User: The target is a putative PIN family toxin from a toxin-antitoxin system of Poribacteria bacterium: MHPVAVYDTNVLISGMIWGGVPYDCLRLAQGNKVAGLTCDEILDEFFEKLTAKFNFPVPQTEKIVEDLLRFLQRVEIPGELKGAAPDADDDMVLECAVVGGATHIVTGNMKHLLPIRSYQGILIVTPADFLAQFRY

The starting design is an 89-residue minibinder: SEKEDYAADAKDSLKEVNAILGGKDPELAKLVKQVLDLLDKGDYDPKKLESAIKKLEAFMKKYIDDPEGKEAVPYISIANYNLWMILRQ

The predicted pose of the binder on its target:
Amino acid sequence: MHPVAVYDTNVLISGMIWGGVPYDCLRLAQGNKVAGLTCDEILDEFFEKLTAKFNFPVPQTEKIVEDLLRFLQRVEIPGELKGAAPDADDDMVLECAVVGGATHIVTGNMKHLLPIRSYQGILIVTPADFLAQFRY
Amino acid sequence: SEKEDYAADAKDSLKEVNAILGGKDPELAKLVKQVLDLLDKGDYDPKKLESAIKKLEAFMKKYIDDPEGKEAVPYISIANYNLWMILRQ
């Protein structure tokens, strides 16, 4: 079975900017061991957090988003999923995963996403738990 | 080449790190000079770049909560990102 993963916004930021275990998870998609998915709504939140919260310059943030799209496949979501998670921003992660046919959602969101455990057969896991599936 | 494009962006970010912290942190200034020299020569040896990335990560941690130095952290992060992208090519 070939894993298909959606990464929440904070996993993308942690992996692309800070490295560590979240980056190791993203590297699985870069190396085609998993299929990585995203959507415009996740990318918009990524862009907004980097520029508004972390003060990254806009041109460099645009280049990082372009690089993400070299290995993440964009999924178009209708925005119709509501109330599946406690927070509307988390609904879009679930919707991306459902529409894209994901097997996993990779997140550190212990309050809203991880307590769901699974959604329509999609496993919701931490970066560490996801990466552990690919250890020898 | 894409490696040269990433190297140019890394150099721009490192120059900004020097503008913010170079006069205040001689160890960081020395590291920045070493990395700029590698990039100017096109020396993309994976061991050298990975070592530079690790050292720059330590400086990000040093300054993330420092009111006088935290303005450099985005530029250190951008430099590291571009160094990683060279290795990923």
């Amino acid at each position: 079975m070939h894993p298909v993963a959606v990464y929440d916004t904070n996993v993308l930021i942690s992996g692309m900017i800070w490295g560590g275990v979240p980056y190791d998870c993203l590297r699985l998609a870069q190396g085609n061991k998993v299929a990585g998915l995203t959507c415009d709504e996740i990318l918009d939140e990524f862009f907004e957090k980097l520029t508004a919260k972390f003060n990254f310059p806009v041109p460099q943030t645009e280049k990082i988003v372009e690089d993400l799209l070299r290995f993440l496949q964009r999924v178009e979501i209708p925005g119709e999923l509501k109330g599946a998670a406690p927070d509307a921003d988390d609904d879009m992660v679930l919707e991306c995963a459902v529409v894209g046919g994901a097997t996993h959602i990779v997140t550190g969101n212990m309050k809203h996403l991880l307590p769901i455990r699974s959604y329509q057969g999609i496993l919701i896991v931490t970066p560490a738990d996801f990466l552990a599936q690919f250890r020898y | 080449s894409e490696k040269e494009d990433y190297a140019a962006d890394a150099k721009d970010s490192l120059k900004e790190v020097n503008a913010i912290l170079g006069g205040k942190d001689p160890e960081l200034a020395k590291l920045v000079k070493q990395v700029l020299d590698l990039l100017d020569k096109g020396d993309y040896d994976p061991k050298k770049l990975e070592s530079a990335i690790k050292k720059l990560e330590a400086f990000m941690k040093k300054y993330i909560d420092d009111p006088e130095g935290k303005e450099a952290v985005p530029y250190i992060s951008i430099a590291n990102y571009n160094l990683w992208m060279i290795l990923r090519q």

Where do they meet?

Reply: Binder helix 4 lies across target Phe56 and Pro57 in a loop, and Met16, Tyr23, Gln60, Ile64 and Asp67 in helices. Binder helix 1 makes polar contacts with target Lys63, Asp67 and Arg70, while helix 3 touches target Trp18. All structures and effects on binding here are computed estimates, presumably reasonable but not measured.

User: Gain, loss or no change from Tyr81Glu in binder helix 4?

Reply: A large predicted loss. Tyrosine rests against target Met16, Ile64 and Asp67 and hydrogen-bonds to that aspartate. The candidate has no reliable pose, but glutamate probably sacrifices nonpolar packing and repels Asp67.

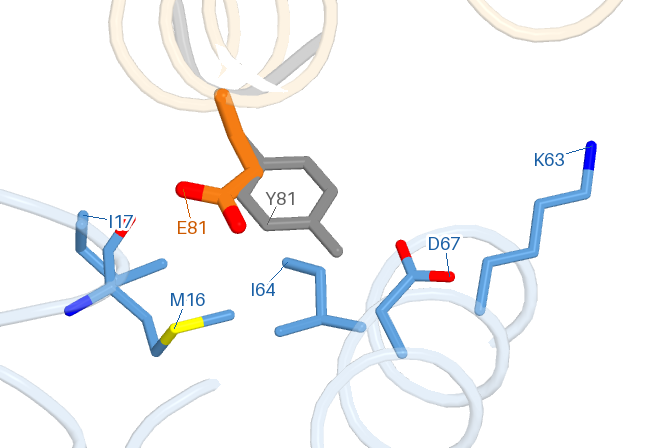
Tyr81Glu laid onto the earlier pose, with the old side chain gray, the new one orange, and target Met16, Ile64, Asp67 and their neighbours blue. Only one of the repeated predictions is pictured each time, with dashes for its possible hydrogen bonds; some don't hold up in repeat predictions, and the text doesn't count them.

User: If Tyr6Ala, in helix 1, were built, would it beat the running best?

Reply: Probably not; it is predicted to fall short. Tyrosine touches and hydrogen-bonds to target Asp67. Alanine cannot supply that bond, a plausible cause, though its placement is uncertain.

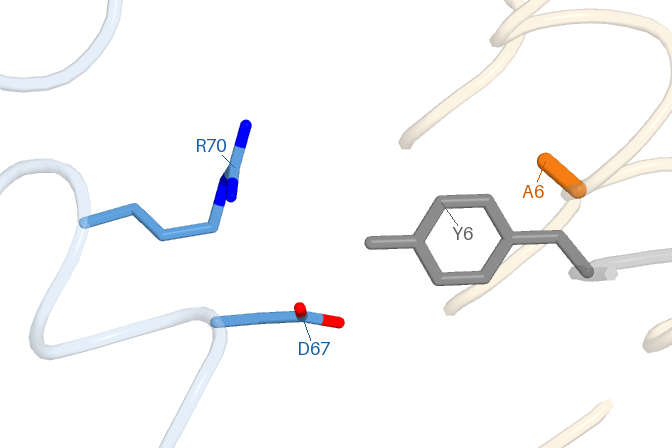
Tyr6Ala beside target Asp67 and Arg70.

User: Does Tyr6Ile undermine what the running best does well?

Reply: Yes, it undermines predicted binding. No dependable pose emerges, but isoleucine's extra nonpolar bulk apparently cannot replace the hydrogen bond to target Asp67.

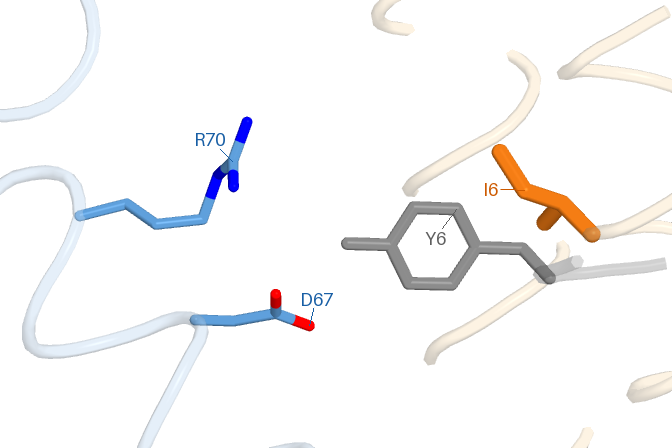
Tyr6Ile with target Asp67 and Arg70.

User: Does Ile78Pro, in helix 4, retain, exceed or fall short of the running best's binding?

Reply: It falls far short in the prediction. Isoleucine nestles against target Phe56, Pro57 and Gln60. Proline's contacts are unresolved; lacking a backbone NH, it may distort the helix as well as lose that packing.

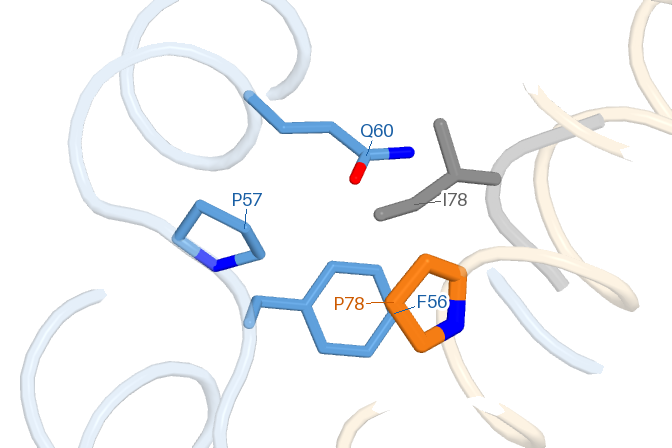
Ile78Pro near target Phe56, Pro57 and Gln60.

User: With Met85Lys, also in helix 4, would the binder lose grip?

Reply: Yes, its grip is expected to loosen. Methionine only grazes target Asp67, and the lysine cannot be placed reliably, so the contacts do not explain the loss.

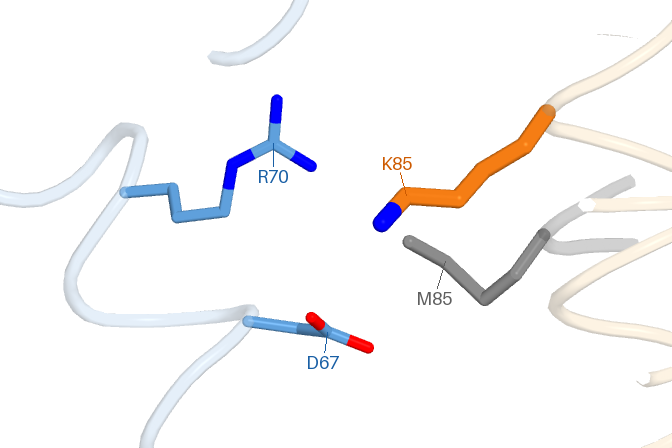
Met85Lys beside target Asp67 and Arg70.

User: Does Tyr6Trp leave affinity intact?

Reply: No, predicted affinity drops. Tryptophan can donate a hydrogen bond, but its larger ring may not present the donor to target Asp67 as tyrosine does. Its actual arrangement is unclear.

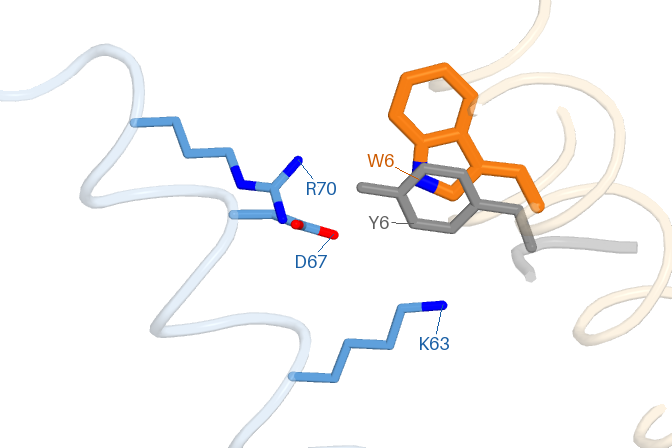
Tyr6Trp among target Lys63, Asp67 and Arg70.

User: Is Tyr75Asp, in helix 4, a gain, a loss or neither?

Reply: A computed loss. Tyrosine lies against target Pro57, a favorable pairing for aromatic rings. The new pose is uncertain, but a short, charged aspartate would probably cover proline poorly.

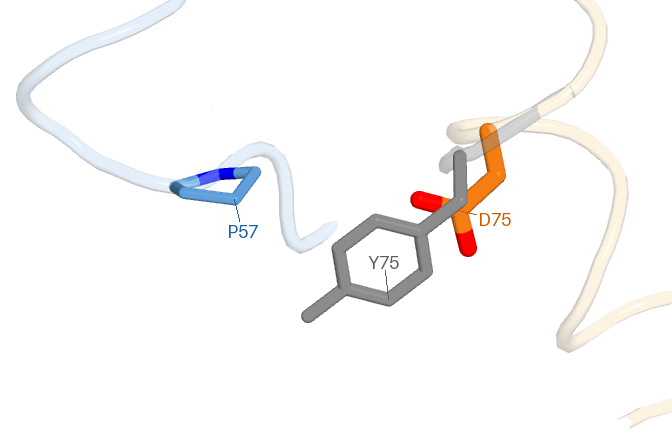
Tyr75Asp next to target Pro57.

User: Would an Ile78Thr candidate outdo the running best?

Reply: Probably not; modelled binding is far worse, with no settled pose. Threonine branches like isoleucine but is smaller and polar, so branching alone seems insufficient against target Phe56 and Pro57.

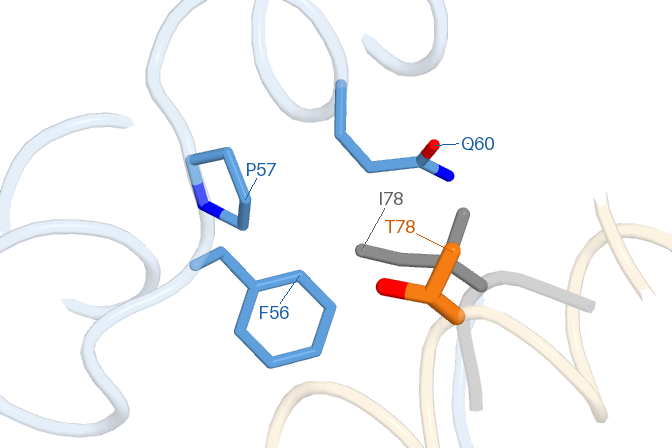
Ile78Thr with target Phe56, Pro57 and Gln60.

User: Does Ile78Asn undercut the running best?

Reply: Yes, severely, by prediction. Its contacts cannot be assigned, but an amide is probably a poor substitute for isoleucine's hydrocarbon against target Phe56 and Pro57.

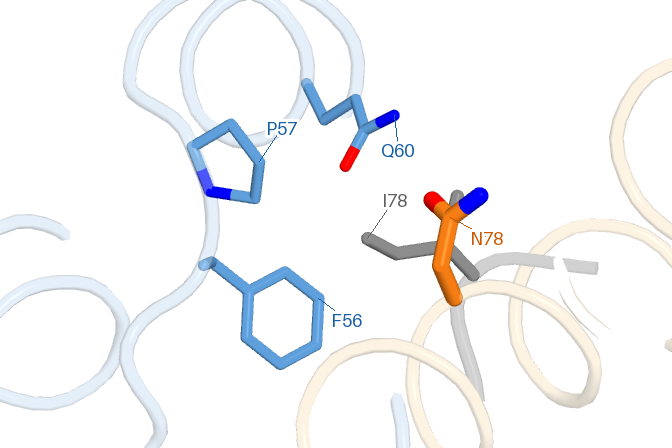
Ile78Asn beside target Phe56, Pro57 and Gln60.

User: Does Asp9Lys, in helix 1, match, exceed or trail the running best?

Reply: It trails far behind in computed binding. Aspartate forms a salt bridge with target Lys63. Reversing the charge likely turns attraction into repulsion, although no trustworthy pose shows this.

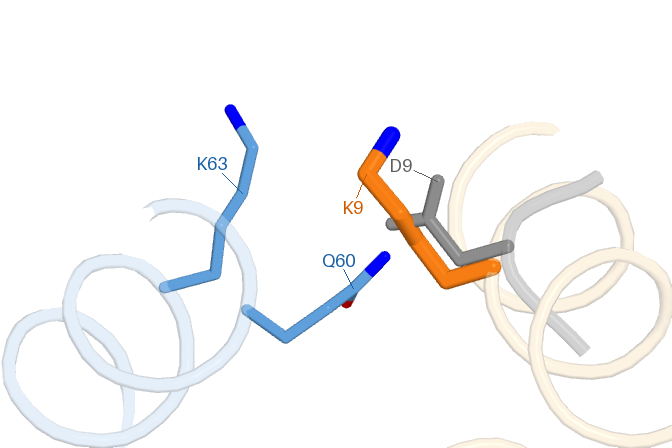
Asp9Lys near target Gln60 and Lys63.

User: Would Ile78Gln loosen the binder's hold?

Reply: Yes, the predicted hold is much weaker, and the pose is undetermined. Glutamine reaches further than asparagine, yet length apparently cannot restore isoleucine's nonpolar fit against target Phe56 and Pro57.

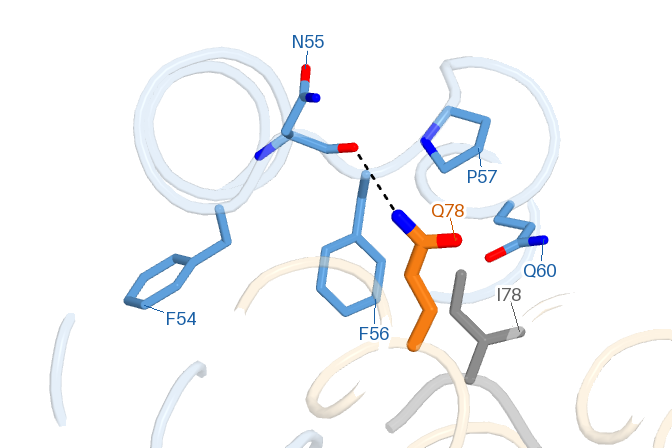
Ile78Gln with target Phe54, Asn55, Phe56, Pro57 and Gln60.

User: Is affinity preserved with Tyr81Gly?

Reply: No, computed affinity drops sharply. Glycine removes the ring covering target Met16, Ile64 and Asp67 and may also loosen the helix. No clear pose results, and the starting design remains the running best.

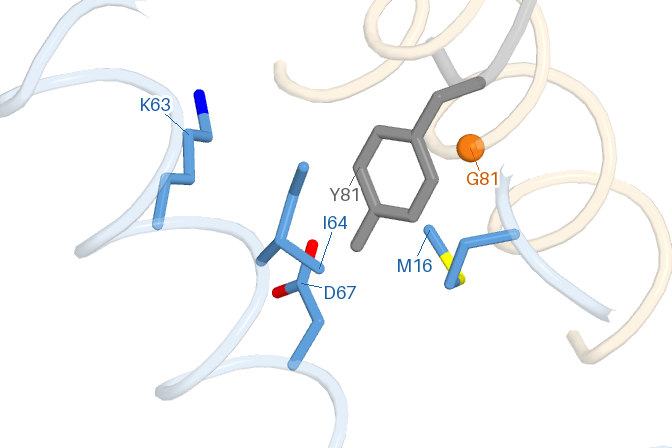
Tyr81Gly among target Met16, Lys63, Ile64 and Asp67.

User: Gain, loss or no change from Tyr81Phe?

Reply: A large predicted gain. The ring loses its hydrogen bond to target Asp67, but still touches Met16, Ile64 and Asp67 and adds Leu68. Elsewhere, binder Lys61 gains contact with target Trp18. The largely nonpolar pocket seems to prefer a ring with no hydroxyl to bury. This candidate becomes the running best.

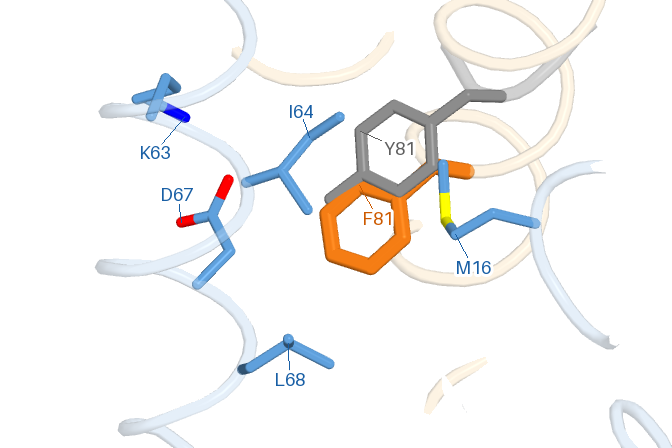
Tyr81Phe among target Met16, Ile64, Asp67 and Leu68.

User: If Ser77Gly were added in helix 4, would it beat that design?

Reply: Probably not; it is predicted to fall far short. In the running best, serine hydrogen-bonds to the backbone of target Met16 and touches Met16 and Phe56. Glycine merely brushes Phe56. Losing that anchor, perhaps with added helix flexibility, likely explains the drop.

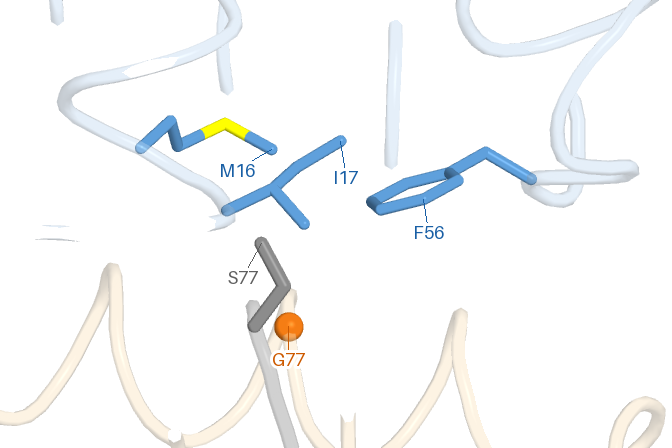
Ser77Gly beside target Met16, Ile17 and Phe56.

User: Does Arg88Tyr, near the end of helix 4, undermine the running best?

Reply: No, it builds on it, improving predicted binding. In the running best, arginine hydrogen-bonds to the backbone of target Arg70. Tyrosine instead lies against target Arg27, Gln30 and Gly31, where glycine's small size may leave room for a ring. That packing seems to outweigh a lost salt bridge between binder Glu50 and target Arg27. The change is kept alongside Tyr81Phe.

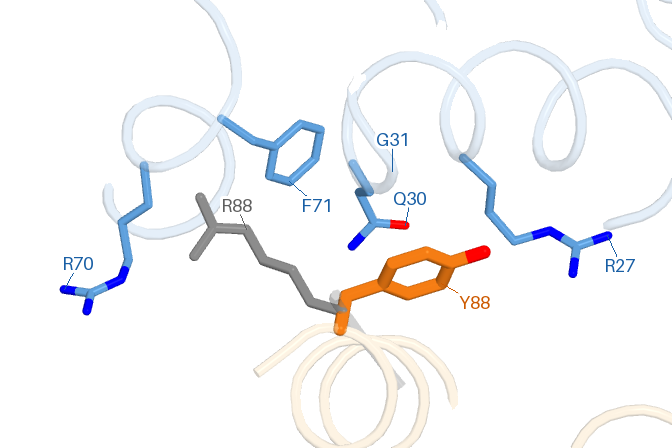
Arg88Tyr with target Arg27, Gln30, Gly31 and Arg70.

User: Does Met60Val, in helix 3, retain, exceed or fall short of that binding?

Reply: It exceeds it in the prediction. Methionine touches target Ile17 in the running best, while valine meets both Ile17 and Trp18. Binder Ser77 gains packing with target Ile17 and a hydrogen bond to its backbone. Meanwhile, binder Lys61 leaves target Trp18, and binder Ile64 leaves target Ile17 and Phe54. The compact valine may let this nonpolar patch seat better. It is carried forward too.

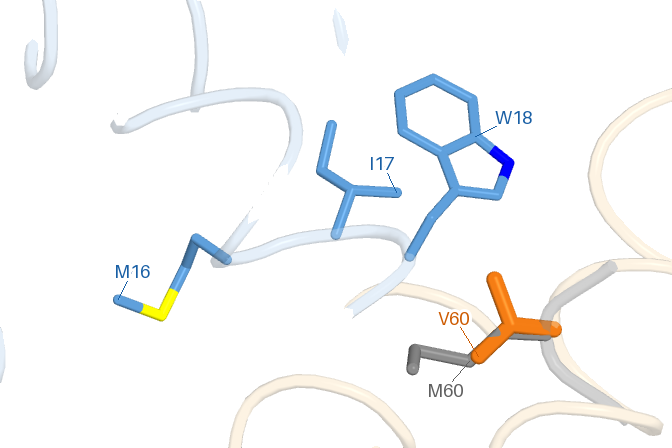
Met60Val near target Met16, Ile17 and Trp18.

User: Would a Met85Tyr candidate lose grip?

Reply: Yes, its modelled grip loosens greatly. Methionine now rests against target Asp67 and Phe71. Tyrosine keeps both contacts and adds a hydrogen bond to Asp67's backbone, so the contacts alone do not explain the loss. A rigid ring may fit less well than flexible methionine.

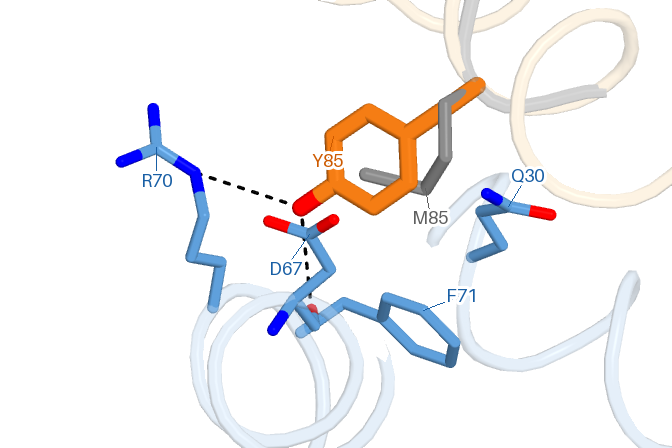
Met85Tyr beside target Gln30, Asp67, Arg70 and Phe71.

User: Does Tyr6Asn leave affinity intact?

Reply: Yes, predicted affinity is about the same. Tyrosine now hydrogen-bonds to target Asp67 and Arg70, and asparagine keeps both bonds while giving up the packing against Asp67. This suggests that well-placed polar groups matter more here than the ring. The running best keeps Tyr6.

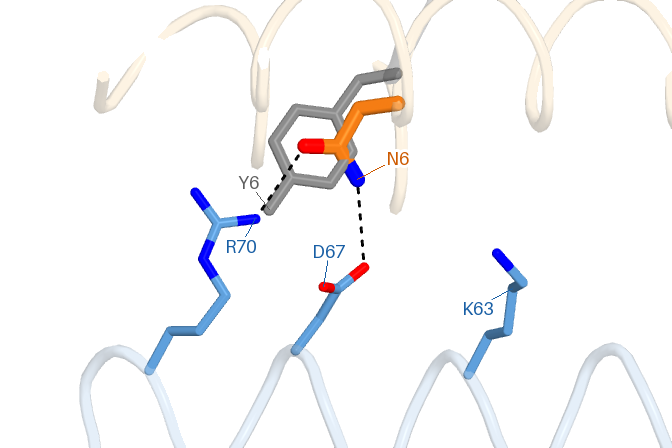
Tyr6Asn with target Lys63, Asp67 and Arg70.

User: Which design is best overall?

Reply: The candidate combining Met60Val, Tyr81Phe and Arg88Tyr. It is predicted to bind far better than the start, with a confidently modelled interface.

Its sequence is: SEKEDYAADAKDSLKEVNAILGGKDPELAKLVKQVLDLLDKGDYDPKKLESAIKKLEAFVKKYIDDPEGKEAVPYISIANFNLWMILYQ

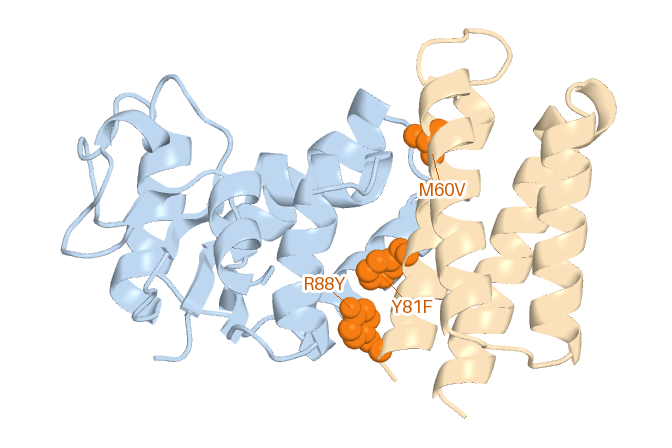
The whole final complex, with the target pale blue, the binder pale orange, and the Met60Val, Tyr81Phe and Arg88Tyr side chains as orange spheres.

User: What does this target want from a binder?

Reply: The predictions favor a mostly nonpolar face on binder helix 4: Phe81 against target Met16, Tyr23, Ile64 and Leu68, Ile78 against target Phe56 and Pro57, and flexible Met85 against target Phe71. Aromatic rings flank these, with binder Tyr75 on target Pro57, and binder Trp84 and Tyr88 on target Arg27. In helix 3, compact Val60 suits target Ile17 and Trp18.

They also favor specific polar partners: binder Ser77 for the target backbone at Ile17, acidic Glu2 and Asp9 for target Arg70 and Lys63, and tyrosine or asparagine at binder position 6 for target Asp67 and Arg70. The roles of Glu2 and Trp84 rest on modelled contacts alone.

On the binder, the predictions argue against polar residues or proline at 78, glycine at 77 or 81, acids at 75 or 81, lysine at 9 or 85, tyrosine at 85, and alanine, isoleucine or tryptophan at 6.